# Shaping an antibody against a TfoX N-terminal domain protein

The target is a TfoX N-terminal domain-containing protein from the Bacteroidota/Chlorobiota group, possibly just one domain of it. The site spans several strands and their neighbouring loops, mixing aromatic, polar and charged side chains.

Target sequence: MNALNKYNEAGESIEGAVSSNFFGKPCFKYNGKAFLSFFQEQMVFKLTNPEIHKEAMSLTGTKLFDPSGKNRPMKQWVQIPSEYSEKLIYFAEKAKEL

Starting antibody Fv: VH: EVQLVQSGPELKKPGASVKVSCKASGYNIAYDGINWVRQAPGQGLEWMGWIDEDLDMITYADDFKGRFVFSLDTSVSTAYLQISSLKAEDTAVYYCEREGRIYNWGQGTLVTVSS VL: DIQVTQSPSSLSASVGDRVTITCITSTDIYSYLNWYQQKPGKVPKLLISGANILQPGVPSRFSGSGSGTDFTLTISSLQPEDVATYYCLQVDRFPRTFGQGTKVEIK

The predicted pose of the binder on its target:
């Protein structure tokens, strides 16, 4: 399953999530707030819980989302490589829990 | 139905200030980003920057850092572009664009700066 | 900043002709390129997002293709109502950058 399909599957599995756009990218919003997006073949999660944020950042290849590309990352948004398949749905659920 | 209605045309002298409004209806302006786009007479489109209340973010393209200020007032569902120390080269149509489930454009506001 | 070079700057074609417009970016932007149409005296309109996703209400004669650095907008059979200036916009990274525009006319 390609990365985009994993993204759509994860977002669509979350009851109450609505497809939208931000930064010119697809996203999912819950109660009007973005929590999941897709950037450069990887999923990006808004993780405000410090323990979940630390858990995500411990995965090899994970980085903070930087829509500028100039080392100005958004601290609460974590970009996780698509090969972590089963963890992607877990983090999407945690991101929704804002 | 989502609509963005911008304030009317402005005629200003160099050195003055102008504040363009972009009133949103049909959605909560706090939840979707607003792009600002400039088009000088006879010229192409130029991205000025973006503001998103939910993400607490404002980004300006380099040419628009300084005299150009974006803001939102959610109590009146309105986005604003303020331009200070107006110059003749600021003469343009200024557009707001909502970036949400679908994309919506304001009708544009012509700002003319002439001595 | 990512430079976007759009070509041609203008073209003139007959009704029914196939028209292609090209955008080339200075770096890989994956598929994060949008195409806009601006008819004379009108506000811009999004035609295609994500390089190839046709927007609701846009006629099927419009299509987009490409990824990476090379992108194409195609009008399969030009119609009189397609007289407009077309712009591409890279939306991968801030600042977003428009191409210079392509003015399409009927000869």
């Amino acid at each position: 399953m390609n990365a985009l399909n994993k993204y759509n599957e994860a977002g669509e599995s979350i009851e109450g999530a609505v497809s939208s756009n931000f930064f010119g990218k697809p996203c999912f919003k819950y109660n009007g707030k973005a929590f999941l997006s897709f950037f450069q073949e990887q999923m990006v999660f808004k993780l405000t819980n410090p323990e979940i944020h630390k858990e995500a950042m411990s995965l090899t290849g994970t980085k903070l989302f930087d829509p500028s590309g100039k080392n100005r990352p958004m601290k609460q948004w974590v970009q996780i490589p698509s090969e972590y398949s089963e963890k992607l749905i877990y983090f999407a659920e945690k991101a929704k829990e804002l | 139905e989502v609509q963005l209605v911008q304030s009317g045309p402005e005629l200003k002298k160099p050195g003055a200030s102008v504040k363009v409004s972009c009133k949103a209806s049909g959605y909560n302006i706090a939840y979707d980003g607003i792009n600002w786009v400039r088009q000088a007479p006879g010229q192409g489109l130029e991205w000025m920057g973006w503001i998103d209340e939910d993400l607490d973010m404002i980004t300006y393209a380099d040419d628009f850092k300084g005299r150009f200020v974006f803001s939102l007032d959610t109590s009146v569902s309105t986005a604003y572009l303020q331009i200070s120390s107006l110059k003749a080269e600021d003469t343009a149509v200024y557009y707001c664009e909502r970036e949400g489930r679908i994309y919506n454009w304001g009708q544009g506001t012509l700002v003319t700066v002439s001595s | 900043d990512i430079q976007v070079t759009q070509s041609p700057s203008s073209l003139s074609a007959s009704v029914g002709d196939r028209v292609t417009i090209t955008c080339i970016t200075s770096t890989d932007i994956y598929s994060y390129l949008n195409w806009y149409q601006q008819k004379p005296g009108k506000v811009p309109k999004l035609l295609i997002s994500g390089a190839n996703i046709l927007q609701p209400g846009v006629p099927s004669r419009f299509s987009g293709s490409g990824s990476g650095t090379d992108f194409t907008l195609t009008i399969s059979s030009l119609q009189p109502e397609d007289v407009a200036t077309y712009y591409c916009l890279q939306v991968d990274r801030f600042p977003r950058t428009f191409g210079q525009g392509t003015k399409v006319e009927i000869k």

Binder residues are labelled heavy or light and numbered sequentially along each chain. Every structure and binding outcome here is computed rather than measured. Each step is compared with the baseline, the best design so far.

## Step 1: Light 92

Q: Light aspartate 92 to tyrosine: good idea or bad idea for binding?

A: Good idea; predicted affinity rises. Like the aspartate, this CDR-L3 tyrosine hydrogen bonds to target Gln40 and, through its backbone, Lys25. It also packs against target Phe39, which plausibly outweighs losses elsewhere, including a salt bridge from light Asp1 to target Lys70. Light Tyr92 joins the baseline.

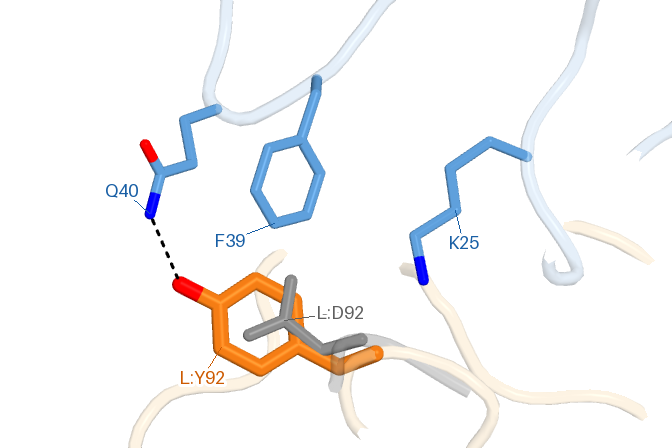
Light aspartate 92 (gray) to tyrosine (orange), with target Lys25, Phe39 and Gln40 in blue. In every panel, a dashed line is a polar contact in that particular model; some don't hold up in repeat predictions, and the text doesn't count them.

## Step 2: Light 92

Q: Would you expect light tyrosine 92 to phenylalanine to loosen the hold?

A: Yes, the modelled hold loosens. The ring still meets target Phe39, but without a hydroxyl it merely rests against Gln40. This position apparently prefers a ring and a hydrogen bond together, so tyrosine stays.

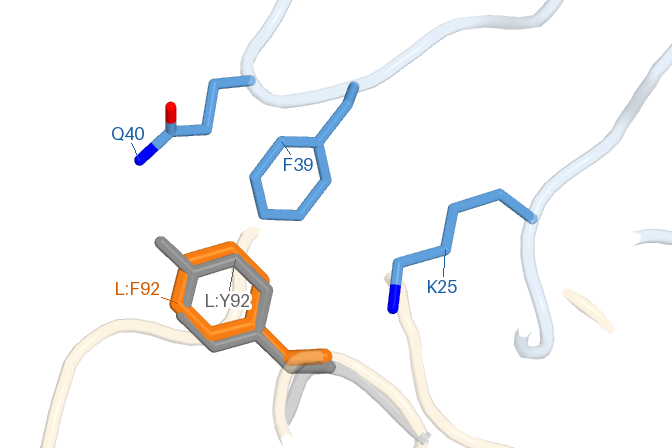
Light tyrosine 92 to phenylalanine, with target Lys25, Phe39 and Gln40.

## Step 3: Heavy 50, 100 and 103

Q: Would heavy tryptophan 50 to aspartate, glycine 100 to tyrosine and tyrosine 103 to lysine together be preferred over the baseline?

A: No, the baseline is predicted to bind far better. There, heavy Trp50 lies against target Phe23, while heavy Gly100 and Tyr103 engage target Asn21. The variant cannot be placed reliably. Lost aromatic packing or crowding could be responsible, but no single mutation can be blamed.

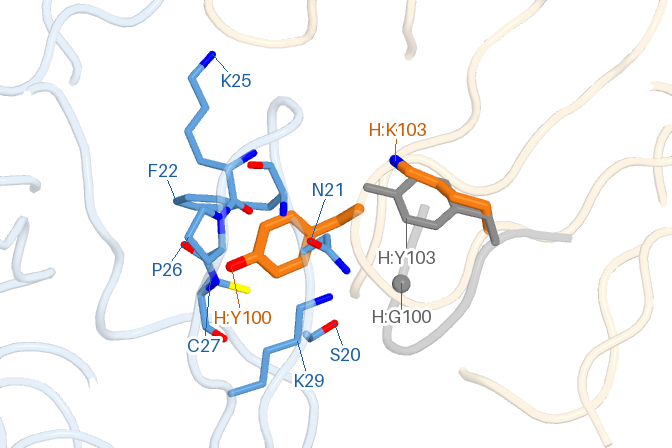
Heavy glycine 100 to tyrosine and tyrosine 103 to lysine, overlaid on the baseline pose near target Ser20, Asn21 and Phe22.

## Step 4: Heavy 99

Q: We need a binder at least as good as the baseline. Does heavy glutamate 99 to leucine clear that bar?

A: No, its predicted binding falls far short. The CDR-H3 glutamate packs against target Asn21 and Phe22 and hydrogen bonds to the Gly24 backbone. Leucine only grazes the target, and neighbouring heavy Gly100 loses its bonds to target Asn21. A hydrogen-bond acceptor probably anchors this loop.

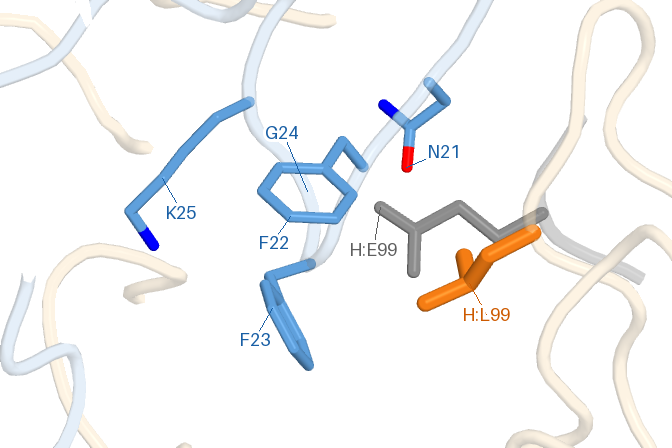
Heavy glutamate 99 to leucine, with target Asn21 through Lys25.

## Step 5: Heavy 54 and 55, light 92

Q: Any binding benefit from combining heavy aspartate 54 to asparagine, heavy leucine 55 to arginine and light tyrosine 92 to phenylalanine?

A: None; the set is a large predicted liability, with no trustworthy pose. It removes the charge pairing with target Lys33, puts a charge where leucine meets target Phe22, Phe23 and Met74, and drops a hydroxyl that bonds to target Gln40. Only the light mutation has been shown to be unfavorable alone.

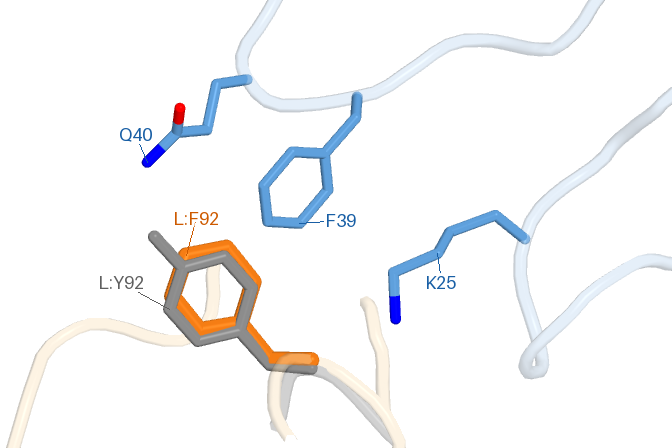
Light tyrosine 92 to phenylalanine, beside target Lys25, Phe39 and Gln40.

## Step 6: Light 32

Q: Is light tyrosine 32 to valine a good idea or a bad one?

A: A bad one; predicted binding drops sharply. This CDR-L1 tyrosine lies against target Lys25 and Phe39 and hydrogen bonds to the backbone of Phe38 and Gln40. Valine is presumably too short and nonpolar to substitute, though the variant's placement is uncertain.

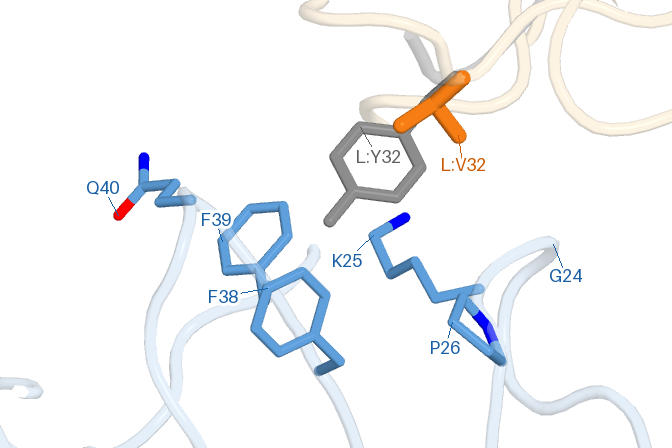
Light tyrosine 32 to valine, with target Lys25, Phe38, Phe39 and Gln40.

## Step 7: Light 32

Q: Would you expect light tyrosine 32 to phenylalanine to loosen the hold?

A: Yes, the computed hold loosens greatly. The ring keeps its packing against target Lys25 and Phe39, but the bonds to the target backbone vanish. Contacts regained elsewhere do not compensate, which points to the hydroxyl as the crucial group.

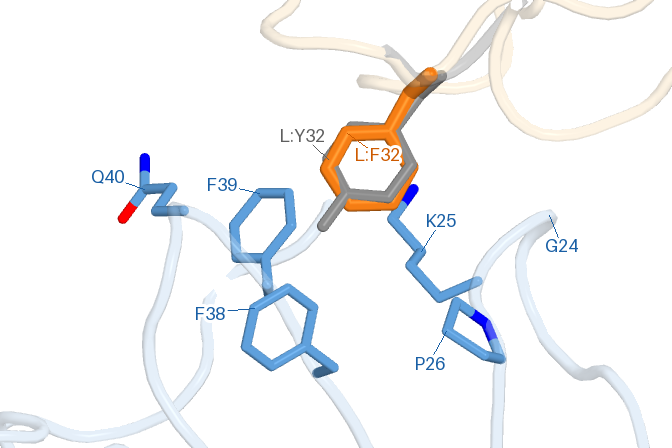
Light tyrosine 32 to phenylalanine, with target Lys25, Phe38, Phe39 and Gln40.

## Step 8: Heavy 101

Q: Would heavy arginine 101 to leucine be preferred for engaging the target?

A: No, the baseline is expected to bind far better. This CDR-H3 position keeps its backbone hydrogen bond to target Ser20 but loses contact with Val18. Heavy Gly100 also loses its backbone pairing with target Asn21, suggesting that the branched, nonpolar leucine unsettles the loop.

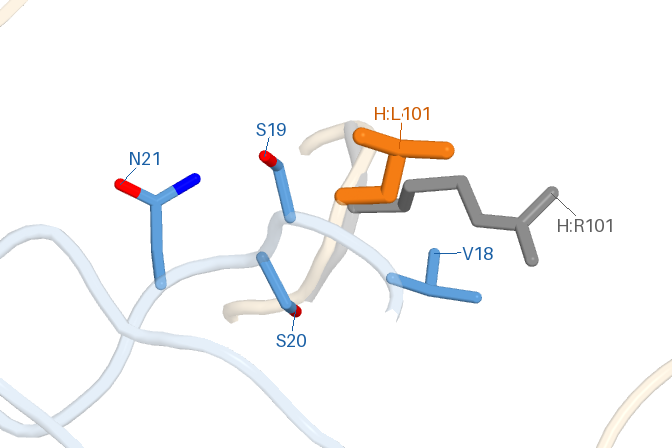
Heavy arginine 101 to leucine, with target Val18 through Asn21.

## Step 9: Heavy 101

Q: If the baseline is our bar, does heavy arginine 101 to glutamine reach it?

A: Yes, it roughly matches in predicted binding. Glutamine preserves the contacts with target Val18 and Ser20, so a flexible polar side chain seems sufficient even without a charge. With no clear gain, arginine stays.

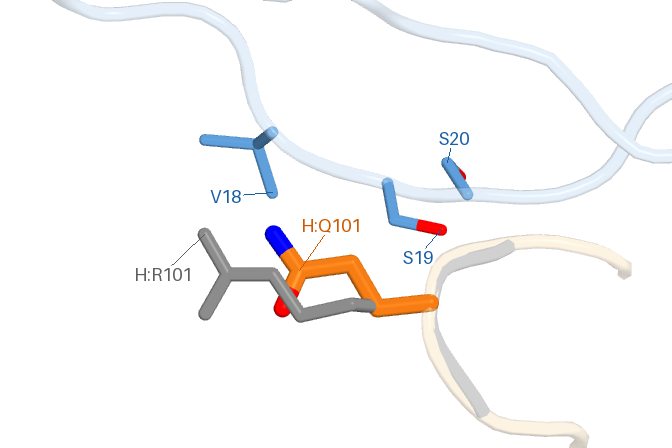
Heavy arginine 101 to glutamine, with target Val18, Ser19 and Ser20.

## Step 10: Heavy 32 and 54, light 91

Q: Any benefit from heavy aspartate 32 to glutamate, heavy aspartate 54 to glycine and light valine 91 to alanine?

A: None; together they weaken predicted binding. Heavy Glu32 keeps the salt bridge to target Lys29, and light Ala91 keeps the contacts with target Gly24 and Lys25. Heavy Gly54 gives up the salt bridge to target Lys33, a plausible cause that this combination cannot isolate.

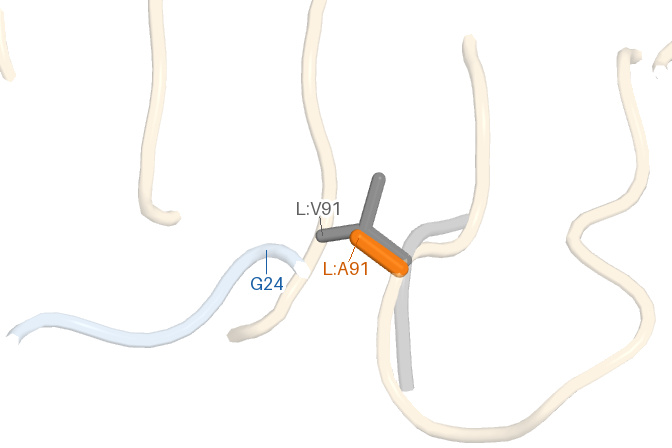
Light valine 91 to alanine, with target Gly24.

## Step 11: Light 93

Q: Light arginine 93 to tyrosine: good or bad for binding?

A: Good; computed affinity rises. The arginine touches target Ser68 and Gly69 and bonds to the Asp66 backbone. Tyrosine trades that bond for one to target Gln40 and extends the packing to Phe39 and Pro67. Light Phe94 gains a backbone bond with target Pro67, and light Asp1 regains its salt bridge. The ring likely helps by spanning two parts of the site. Light Tyr93 joins the baseline.

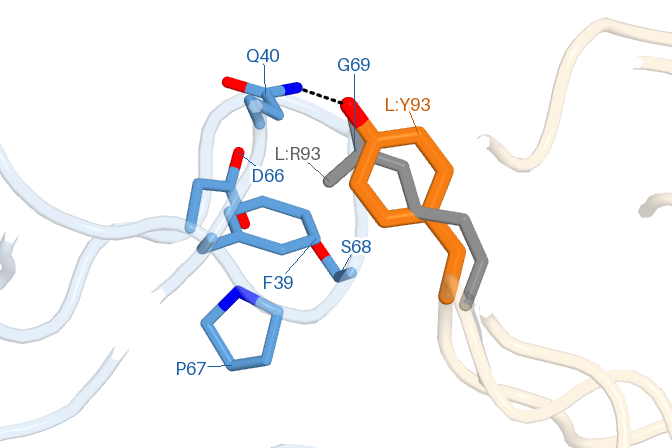
Light arginine 93 to tyrosine, with target Phe39, Gln40 and Asp66 through Gly69.

## Step 12: Heavy 100

Q: Would you expect heavy glycine 100 to alanine to loosen the hold?

A: No, the modelled hold is about unchanged. Alanine loses the backbone-to-backbone pairing with target Asn21 but still hydrogen bonds to that residue. Losing that pairing is therefore unlikely to explain steps 4 and 8 by itself. Glycine stays.

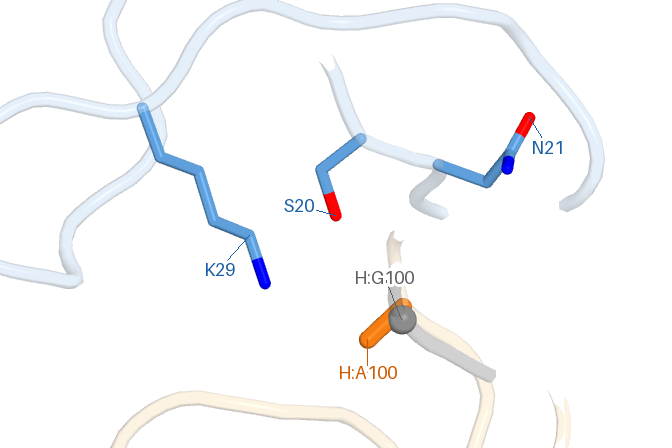
Heavy glycine 100 to alanine, with target Ser20, Asn21 and Lys29.

## Step 13: Light 32

Q: With light Tyr93 in place, would light tyrosine 32 to phenylalanine be preferred?

A: No, the baseline's predicted binding is far better, and the variant finds no dependable pose. The hydroxyl's bonds to the backbone of target Phe38 and Gln40 still appear to matter, despite the added contacts nearby.

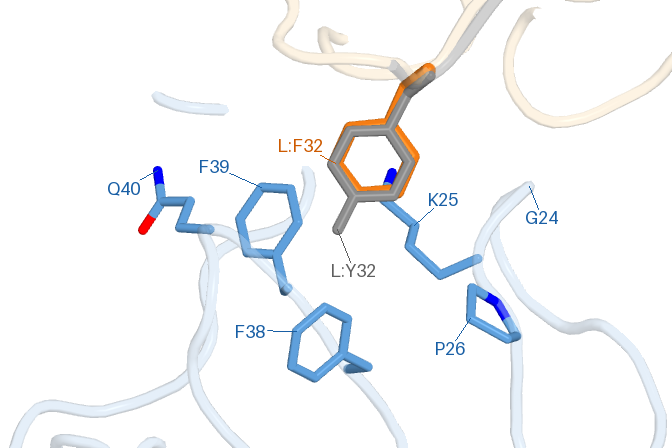
Light tyrosine 32 to phenylalanine, overlaid on the baseline pose near target Lys25, Phe38, Phe39 and Gln40.

## Step 14: Heavy 32, light 92 and 93

Q: Do heavy aspartate 32 to tryptophan, light tyrosine 92 to glutamate and light tyrosine 93 to lysine together at least equal the baseline?

A: No, predicted binding falls far short, and the variant's position is unresolved. The set removes the acid facing target Lys29 and two rings that engage target Phe39 and Gln40. Any of these losses could contribute.

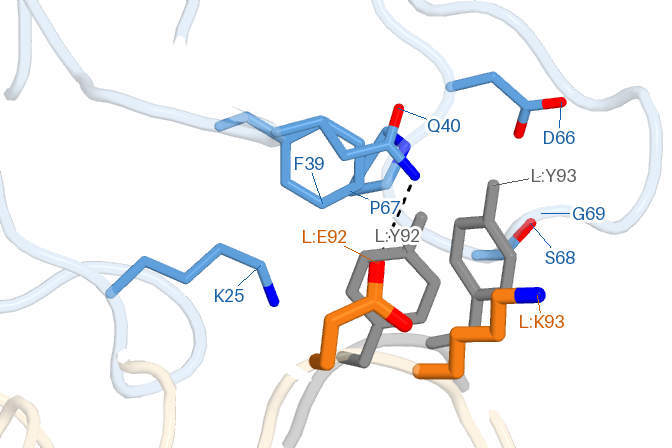
Light tyrosine 92 to glutamate and tyrosine 93 to lysine, with target Lys25, Phe39, Gln40 and Pro67.

## Step 15: Heavy 57, light 30 and 96

Q: Any benefit from heavy methionine 57 to phenylalanine, light tyrosine 30 to tryptophan and light arginine 96 to phenylalanine?

A: Yes, a predicted benefit. Heavy Phe57, in CDR-H2, keeps target Phe23 and Met74 and also reaches Pro67. Light Phe96 settles against target Phe23 and Gly24, which the arginine only brushes, while light Trp30 retains target Gln40 and Glu41. Heavy Glu99 adds a bond to the target Phe23 backbone. Fuller nonpolar packing around that residue may explain the gain, but the credit belongs to the set. All three join the baseline.

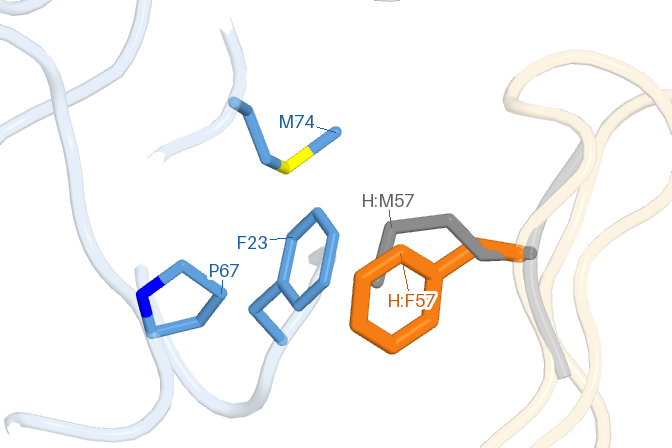
Heavy methionine 57 to phenylalanine, with target Phe23, Pro67 and Met74.

## Step 16: Heavy 54 and 99, light 91

Q: Heavy aspartate 54 to glutamate, heavy glutamate 99 to aspartate and light valine 91 to isoleucine: good idea or bad?

A: Neither, really; predicted binding holds about steady. Heavy Glu54 shifts its salt bridge from target Lys33 to Lys46. Heavy Asp99 loses packing but still bonds to the backbone of target Phe23 and Gly24, and light Ile91 loses contact with target Gly24. Keeping both acids may cushion these and other lost contacts. The baseline stands.

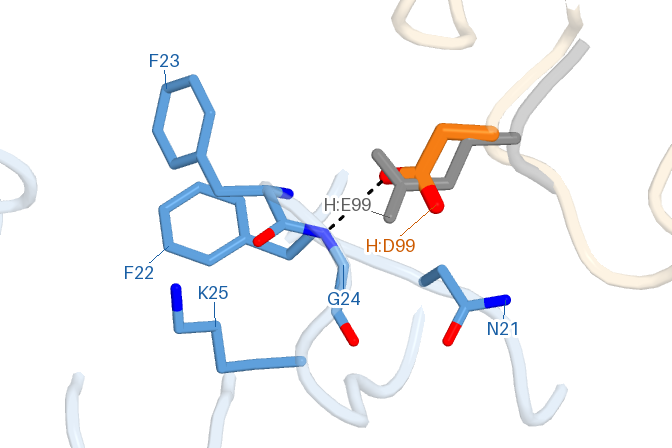
Heavy glutamate 99 to aspartate, with target Asn21 through Lys25.

## What this target wants

The best design comes from step 15. It carries heavy Phe57 and light Trp30, Tyr92, Tyr93 and Phe96, has a confidently modelled interface, and is predicted to bind far better than the start.

Final sequence: VH: EVQLVQSGPELKKPGASVKVSCKASGYNIAYDGINWVRQAPGQGLEWMGWIDEDLDFITYADDFKGRFVFSLDTSVSTAYLQISSLKAEDTAVYYCEREGRIYNWGQGTLVTVSS VL: DIQVTQSPSSLSASVGDRVTITCITSTDIWSYLNWYQQKPGKVPKLLISGANILQPGVPSRFSGSGSGTDFTLTISSLQPEDVATYYCLQVYYFPFTFGQGTKVEIK

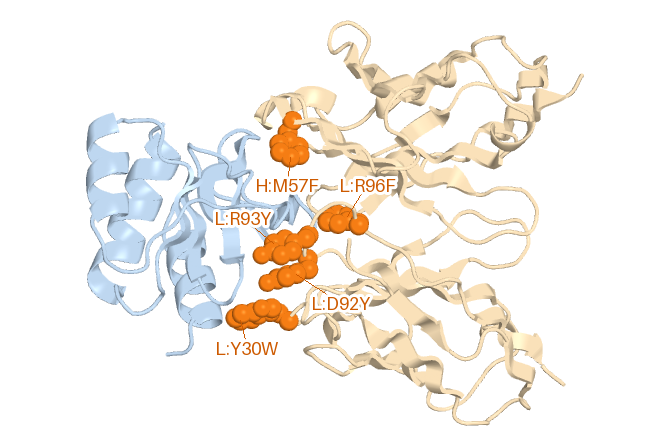
The final complex, with the target pale blue, the binder pale orange and side chains changed from the start as orange spheres.

Around target Phe39 and Gln40, the predictions favor tyrosines at light 32, 92 and 93, each supplying ring packing and hydrogen bonding. Around target Phe23 they favor nonpolar side chains: heavy Trp50, Leu55 and Phe57, and light Phe94 and Phe96. That second lesson rests on contacts and combined mutations, so it is less certain.

Along target Ser20 to Gly24, they favor an acid at heavy 99, a small residue at heavy 100, and arginine or glutamine at heavy 101. Acids at heavy 32 and 54 complement the target's lysines.

The predictions argue against removing the hydroxyl at light 92 or, especially, light 32, and against leucine at heavy 99 or 101. At this site, extra packing appears to pay when those polar anchors are kept.